Our target is an IrrE N-terminal-like domain-containing protein from Actinomycetes, with this sequence: MTRFQEAAYDAQLAAGLPVSELAASLLTRHEGPIGMGMCAEYLHAIQQSDWFTAAFTAHAEPVAVVGGPGVSQADAAQRLVRIGADDRWDAQTCEHACLHELAHIVTPDRVVGNELREPAQGPSSSRGHHHAWRANFIFIVQMTLGRQASHRLRHEFARWGLPTR

And here is our starting minibinder, 68 residues long: MSVFERVLELARRAVRESGRIEEVKVKRRGGKIYIEIKMKSGDTVHKVVRESDPNALEYVARLLRRLS

The predicted pose of the binder on its target:
């Protein structure tokens, strides 16, 4: 993982994002980590929202959530999301992982005009934490967690050297 | 035949015919269909579709084919 990929995760953490009422009520623990079925239900609810379908019309198909060991990640081509066990011990962390990976699902891996032409030392394009991903993640955070949360996230991206303008 | 019953047929067929799928559980609740696919590898895959979605059956069939 490059320094810029780590910076995106560090900025996300530093933003201190809240938990939504939906996540607090839905993403619950019952003897172990939050179940992947709950993650799938959460993501389905987000994808069914009017704002999501208006902004991301081509991504209306509900994602599938895969389990097993490992870190959270997305496969946009297969419409699969992994939410790692370490991200499923509380609703807040689990929601943030879900939204992070959903942003990858809606962001093309190859943003022709911006990321493919940036210098090699620029923000990493590995799994696409590029400017288009950052813009989509900020938008998703605004619509799910509120305008104040999105402003803090944008600020932290900039502070970590990942501007969103 | 309801979308739910059609999903059950797809699930039963997938378990019978796939060498990679161990079990598929299907539940209906609140207008939604919840699908849990246990792979022989030990992985589980979860999907939710709205029963009223005209594409619901296509989405489930596509997932099962990909995992088969």
């Amino acid at each position: 993982m490059t320094r810029f990929q780590e910076a995106a995760y560090d900025a996300q953490l530093a933003a201190g994002l809240p938990v939504s009422e939906l996540a607090a009520s839905l993403l619950t623990r019952h003897e172990g980590p939050i179940g992947m079925g709950m993650c799938a239900e959460y993501l389905h609810a987000i994808q069914q929202s009017d704002w999501f379908t208006a902004a991301f019309t081509a991504h209306a198909e509900p994602v599938a959530v895969v389990g097993g060991p490992g870190v959270s990640q997305a496969d946009a081509a297969q419409r699969l999301v992994r939410i790692g066990a370490d991200d499923r011990w509380d609703a807040q962390t689990c929601e943030h992982a879900c939204l992070h990976e959903l942003a990858h699902i809606v962001t093309p891996d190859r943003v022709v005009g911006n990321e493919l032409r940036e210098p090699a030392q620029g923000p990493s394009s590995s799994r696409g934490h590029h400017h288009a991903w950052r813009a989509n993640f900020i938008f998703i955070v605004q619509m799910t967690l509120g305008r104040q949360a999105s402003h803090r996230l944008r600020h932290e991206f900039a502070r970590w050297g990942l501007p969103t303008r | 035949m309801s979308v739910f019953e059609r999903v059950l047929e797809l699930a039963r067929r997938a378990v019978r015919e796939s060498g990679r799928i161990e079990e598929v559980k299907v539940k209906r609740r609140g207008g939604k269909i919840y699908i849990e696919i246990k792979m022989k590898s030990g992985d589980t895959v979860h999907k939710v579709v709205r029963e009223s979605d005209p594409n619901a059956l296509e989405y489930v069939a596509r997932l099962l084919r990909r995992l088969s």

Let's walk across the site. In the middle is a target strand, Ala64 to Val66, which pairs with the binder's third strand. On one side, a target helix presents Met36, Gly37, Ala40, Glu41, His44 and Gln48. On the other, the target's Glu61, Pro62 and the stretch from Gln78 to Leu80 lie toward the binder's second helix.

Every structure and binding outcome here is computed, not measured. We compare each design with its parent, the best design up to that point.

We begin with V45T and H46N, neighbors on the binder's third strand. In simulations of the complex, this design binds far less favorably than the parent. Val45 normally rests against the target's Val66, while His46 covers Met36 and Gly37 and shares a backbone hydrogen bond with Val65. The variant has no reliable pose, so we can't tell which mutation does the damage.

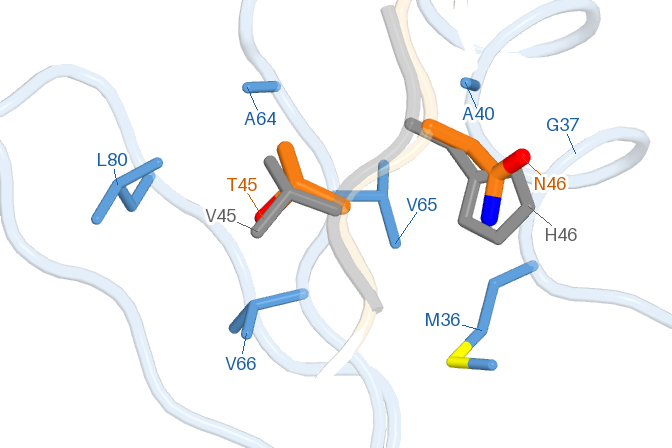
V45T and H46N on the parent's pose near target Met36, Gly37, Val65 and Val66, with old side chains gray, new ones orange and target residues blue. Dashes in these pictures mark polar contacts in a single prediction; the description keeps to bonds found in a majority of the models.

Now take R62G, in the binder's second helix. The predicted verdict is a large impairment. Arg62 forms a salt bridge with the target's Glu61, and with glycine there the model cannot place the binder with confidence. Glycine removes the charge and also tends to loosen helices, so either effect could be responsible.

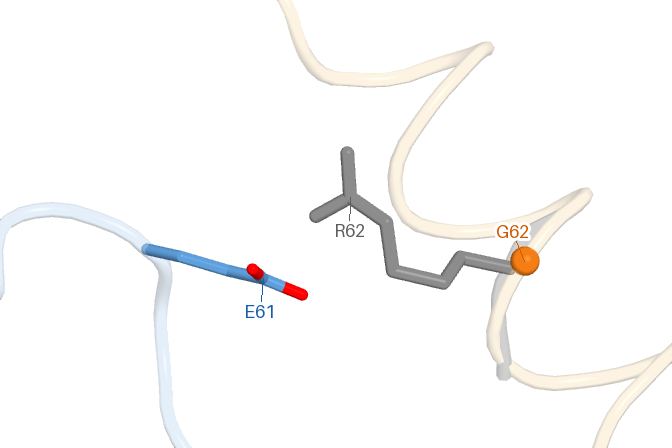
R62G laid onto the parent's pose, beside target Glu61.

When V45M is introduced alone, the modelled complex is much weaker. Valine's contact with the target's Val66 gives way to an uncertain pose. Valine is compact and well suited to a strand, and my guess is that the longer methionine is hard to fit here.

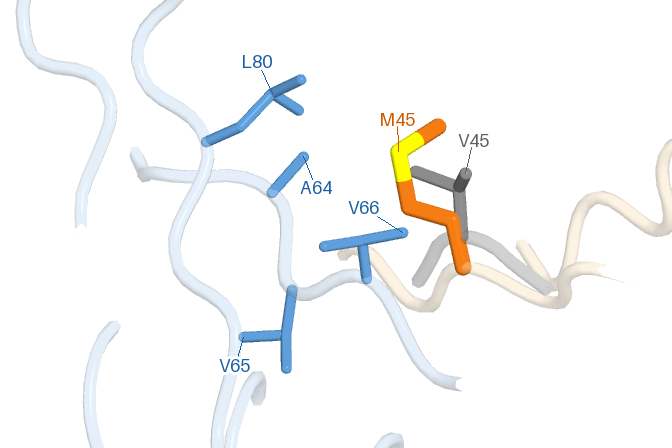
V45M on the parent's pose, with target Ala64, Val65, Val66 and Leu80.

The R66A design is likely to bind far less avidly than the parent. From the binder's second helix, Arg66 lies against the target's Gln78 and hydrogen bonds to its backbone. No convincing complex emerges with alanine, which presumably lacks both the reach and the hydrogen bond donors for this job.

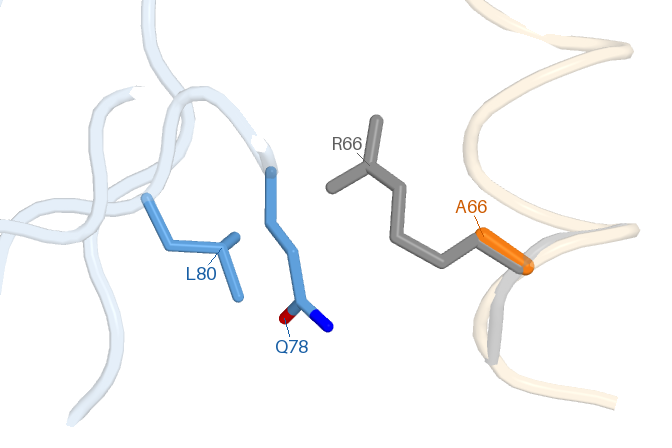
R66A on the parent's pose, near target Gln78 and Leu80.

We try Y34L with Y59V, and binding drops sharply, per the model. Tyr34, on the binder's second strand, touches and hydrogen bonds to the target's Glu41. Tyr59, on the second helix, leans on the target's Glu61 and Pro62. Smaller aliphatic side chains may leave those surfaces uncovered, but with no trustworthy pose and both changed together, we can't divide the blame.

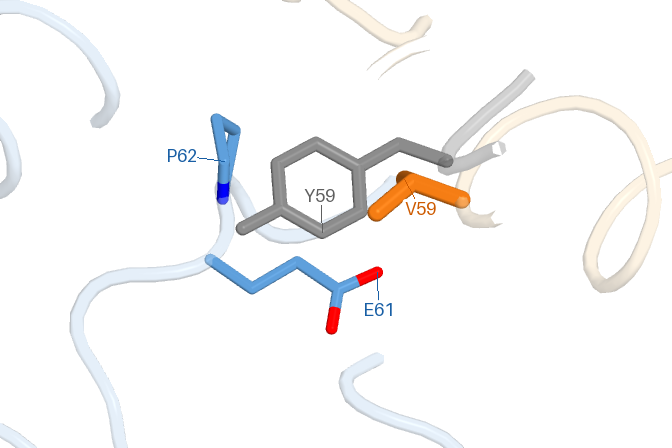
Y59V, with target Glu61 and Pro62.

So, R50Y versus the parent: the variant is predicted to bind much more weakly. Arg50, on the binder's third strand, only grazes the target's His44 and Gln48, yet tyrosine leaves the binder without a dependable placement. With so little contact to lose, the trouble may be fitting a rigid ring beside the target helix.

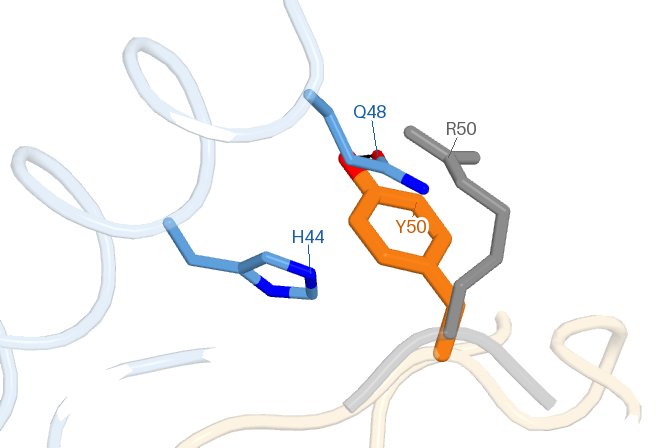
R50Y, with target His44 and Gln48.

At the same position comes R50S. In simulations, this design binds far more favorably than the parent. Where arginine only brushed the helix, serine hydrogen bonds to the target's His44 and Gln48, and its backbone also bonds to His44. Across the interface, the binder's Arg66 gains a salt bridge with Glu61. Perhaps the smaller residue lets the whole binder settle. We carry R50S forward.

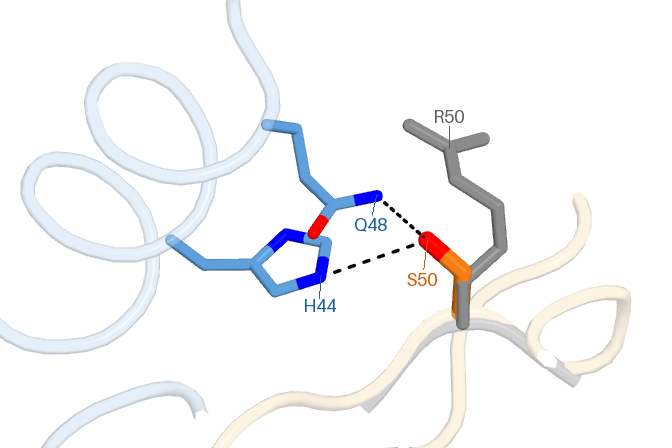
R50S, with target His44 and Gln48.

If V48F and D53E are introduced, the computed verdict is a severe impairment. The binder's Val48 nestles against the target's Ala40, Glu41 and His44, whereas Asp53, in a binder loop, hardly reaches Gln48. The variant finds no clear pose. I suspect phenylalanine crowds the helix, though the pair doesn't isolate that.

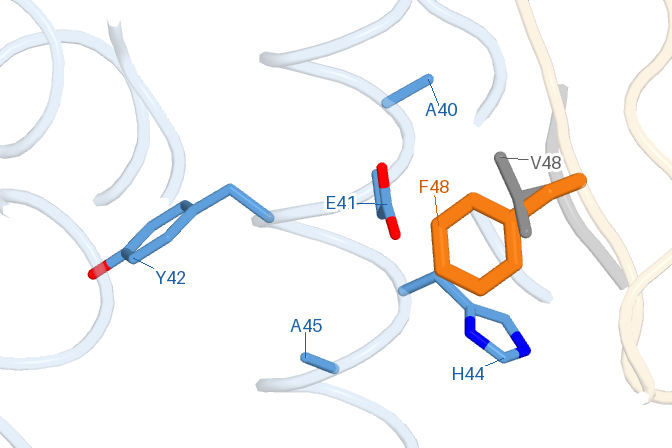
V48F on the parent's pose, against target Ala40, Glu41 and His44.

When K47F and L63M go in together, the predicted complex is tighter. On the third strand, Lys47 had a salt bridge with the target's Glu61 and a hydrogen bond to the backbone of Pro62. Phenylalanine trades these for packing against Ala64. On the second helix, Met63 keeps leucine's contact with Ala64 and extends to the target's Leu80. The binder's Arg66 also picks up Arg79, while Ser50 loses its backbone bond to His44. Fuller nonpolar packing may explain the gain, and both mutations join R50S in the new parent.

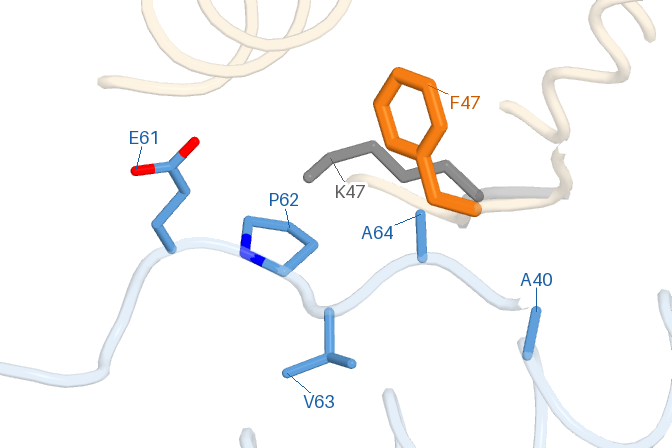
K47F, with target Glu61, Pro62, Val63 and Ala64.

The design with T44H and F47I is expected to bind far less avidly than this parent. The binder's Thr44 has a backbone hydrogen bond with the target's Gly67, while histidine merely skims that region. Ile47 still meets Ala64. Elsewhere, the binder's Arg66 loses Glu61 and Arg79, although Tyr59 gains a bond to the backbone of Pro62. That suggests a shift in how the binder sits, which either mutation could cause.

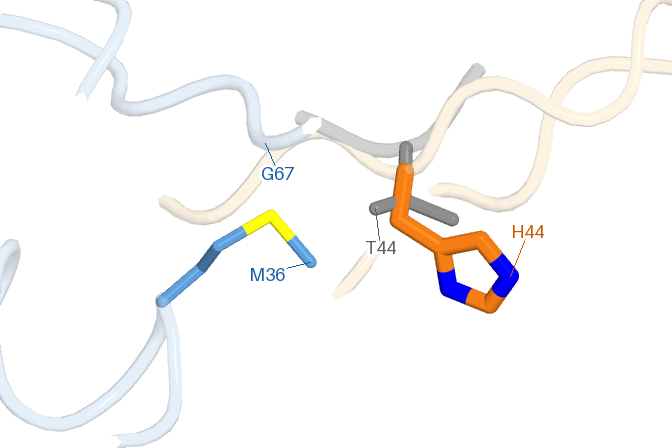
T44H, with target Met36 and Gly67.

We try R66Y, and binding drops, per the model. Tyrosine keeps contact with the target's Gln78 and exchanges Arg79 for Leu80, but it cannot make arginine's salt bridge with Glu61. The binder's Met63 also slips off Ala64. Aromatic packing seems to be only a partial substitute for arginine.

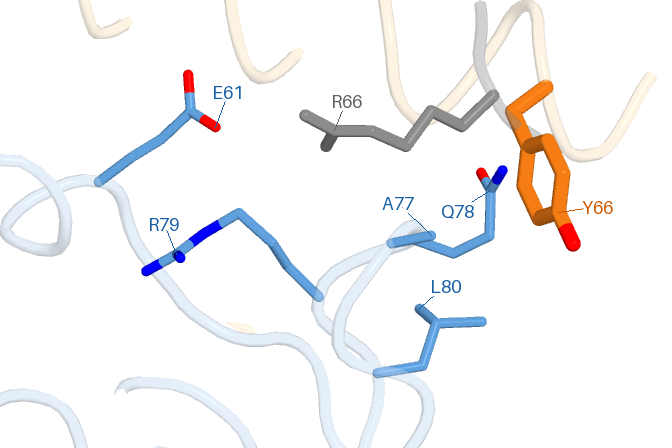
R66Y, with target Glu61, Gln78, Arg79 and Leu80.

So, Y59T versus the parent: the variant is computed to bind more weakly. Threonine touches the same target residues as tyrosine, Glu61 and Pro62, so the contacts alone don't explain it. The broad ring may simply cover that loop better.

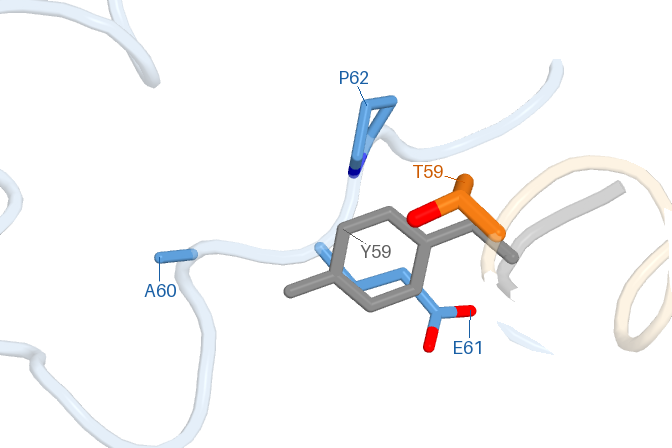
Y59T, with target Ala60, Glu61 and Pro62.

In simulations, the F47Q design binds about as favorably as the parent. Glutamine gives up the ring's packing on the target's Ala64 and hydrogen bonds to the backbone of Pro62. The binder's Ser50 regains its backbone bond to His44, while Thr44 loses its own to Gly67. These exchanges appear to balance, so a ring at position 47 looks optional. The parent keeps Phe47.

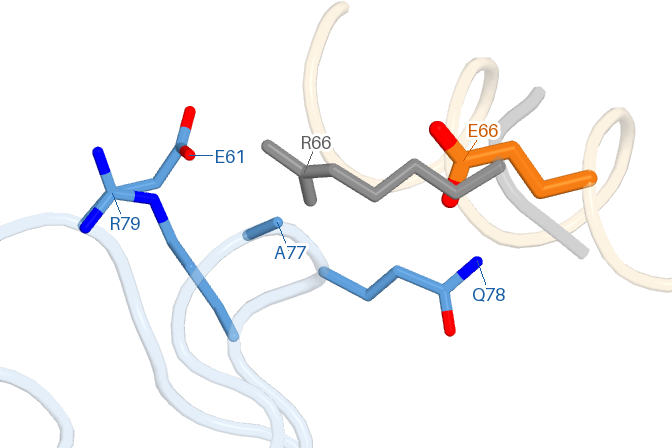
R66E, with target Glu61, Gln78 and Arg79.

Before we leave that comparison, set it beside the design that precedes it in the series, R66E, made from the same parent. The predicted verdict there is a large impairment. Arginine pairs with the target's Glu61 and lies along Gln78 and Arg79, but glutamate holds no lasting contact. The binder's Met63 loses Ala64, and a new bond from Tyr59 to the backbone of Pro62 doesn't compensate. Repulsion from Glu61 plausibly makes this costlier than tyrosine. Unlike F47Q, this swap finds nothing to balance its losses.

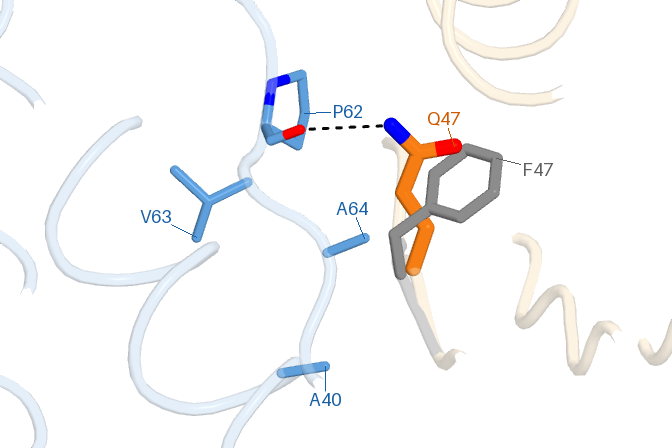
F47Q, with target Pro62, Val63 and Ala64.

When H46F and R66F are introduced, the modelled complex is weaker. Phe46 preserves histidine's contacts with the target's Met36 and Gly37, along with the backbone bond to Val65. Phe66 behaves like the earlier tyrosine, meeting Gln78 and Leu80 but giving up Glu61 and Arg79. Again the binder's Met63 loses Ala64, and Tyr59 bonds to the backbone of Pro62. The resemblance points toward position 66, though we have no test of H46F alone.

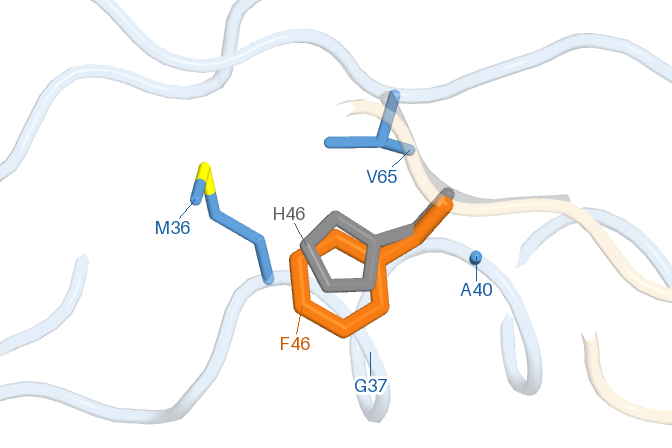
H46F, with target Met36, Gly37, Ala40 and Val65.

The design with F47Y and S50L is likely to bind about as well as the parent. Tyr47 spreads from the target's Ala64 onto Pro62 and Val63, and Leu50 replaces serine's hydrogen bond with packing against His44 and Gln48. The binder's Asp43 gains a salt bridge with the target's Arg82, while Thr44 loses its bond to Gly67 and Met63 loses Ala64. Serine is evidently replaceable, at least in this company. We stay with the parent.

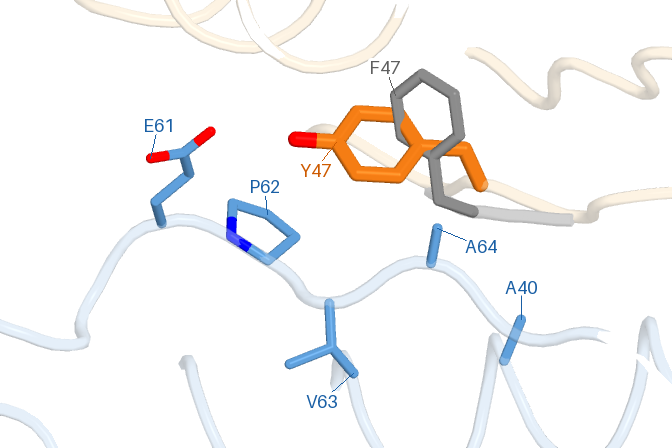
F47Y, with target Pro62, Val63 and Ala64.

We try Y34H with V45A, and binding holds roughly steady, per the model. His34 still touches the target's Glu41 without tyrosine's hydrogen bond, and Ala45 scarcely reaches Val66, where valine packed. The binder's Ser50 also loses its bond to His44. The contacts don't tell us why these losses cost so little. Neither mutation is carried forward.

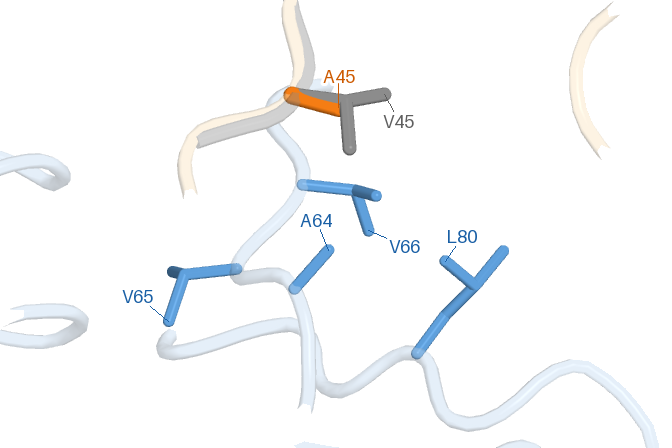
V45A, with target Ala64, Val65, Val66 and Leu80.

The best design overall therefore carries K47F, R50S and L63M. It is predicted to bind far better than the start, with a well-defined interface, and here is its sequence: MSVFERVLELARRAVRESGRIEEVKVKRRGGKIYIEIKMKSGDTVHFVVSESDPNALEYVARMLRRLS

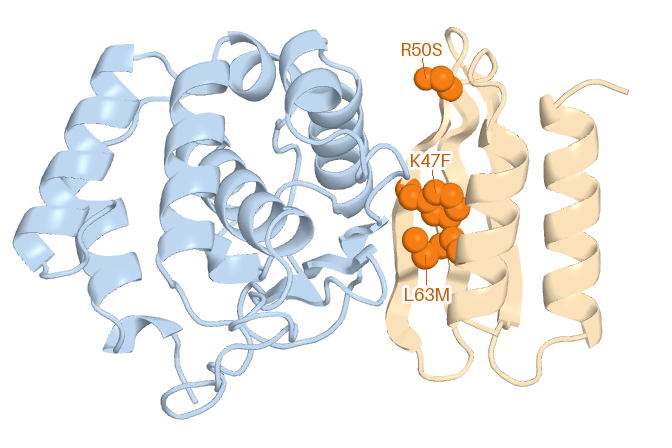
The final complex, with the target pale blue, the binder pale orange, and the side chains from K47F, R50S and L63M as orange spheres.

What does this target want from a binder? The predictions favor a strand laid along its own, with backbone bonds from binder positions 44 and 46 to the target's Gly67 and Val65, though the Gly67 bond can be spared. They favor compact side chains on that strand. Valine suits positions 45 and 48, while methionine at 45 is one to avoid and phenylalanine at 48 is suspect. The clearest gain is serine at 50, facing the target's His44. Leucine is tolerated there alongside F47Y, but arginine and tyrosine fare poorly.

Over the target's Ala64 and Leu80, the predictions favor Phe47 with Met63, although glutamine serves about equally at 47. On the binder's helix they favor tyrosine at 59, covering the target's Glu61 and Pro62, and long, positive arginines at 62 and 66, both reaching Glu61. Aromatic rings at 66 cost predicted binding, and cutting either arginine short or making position 66 acidic costs far more.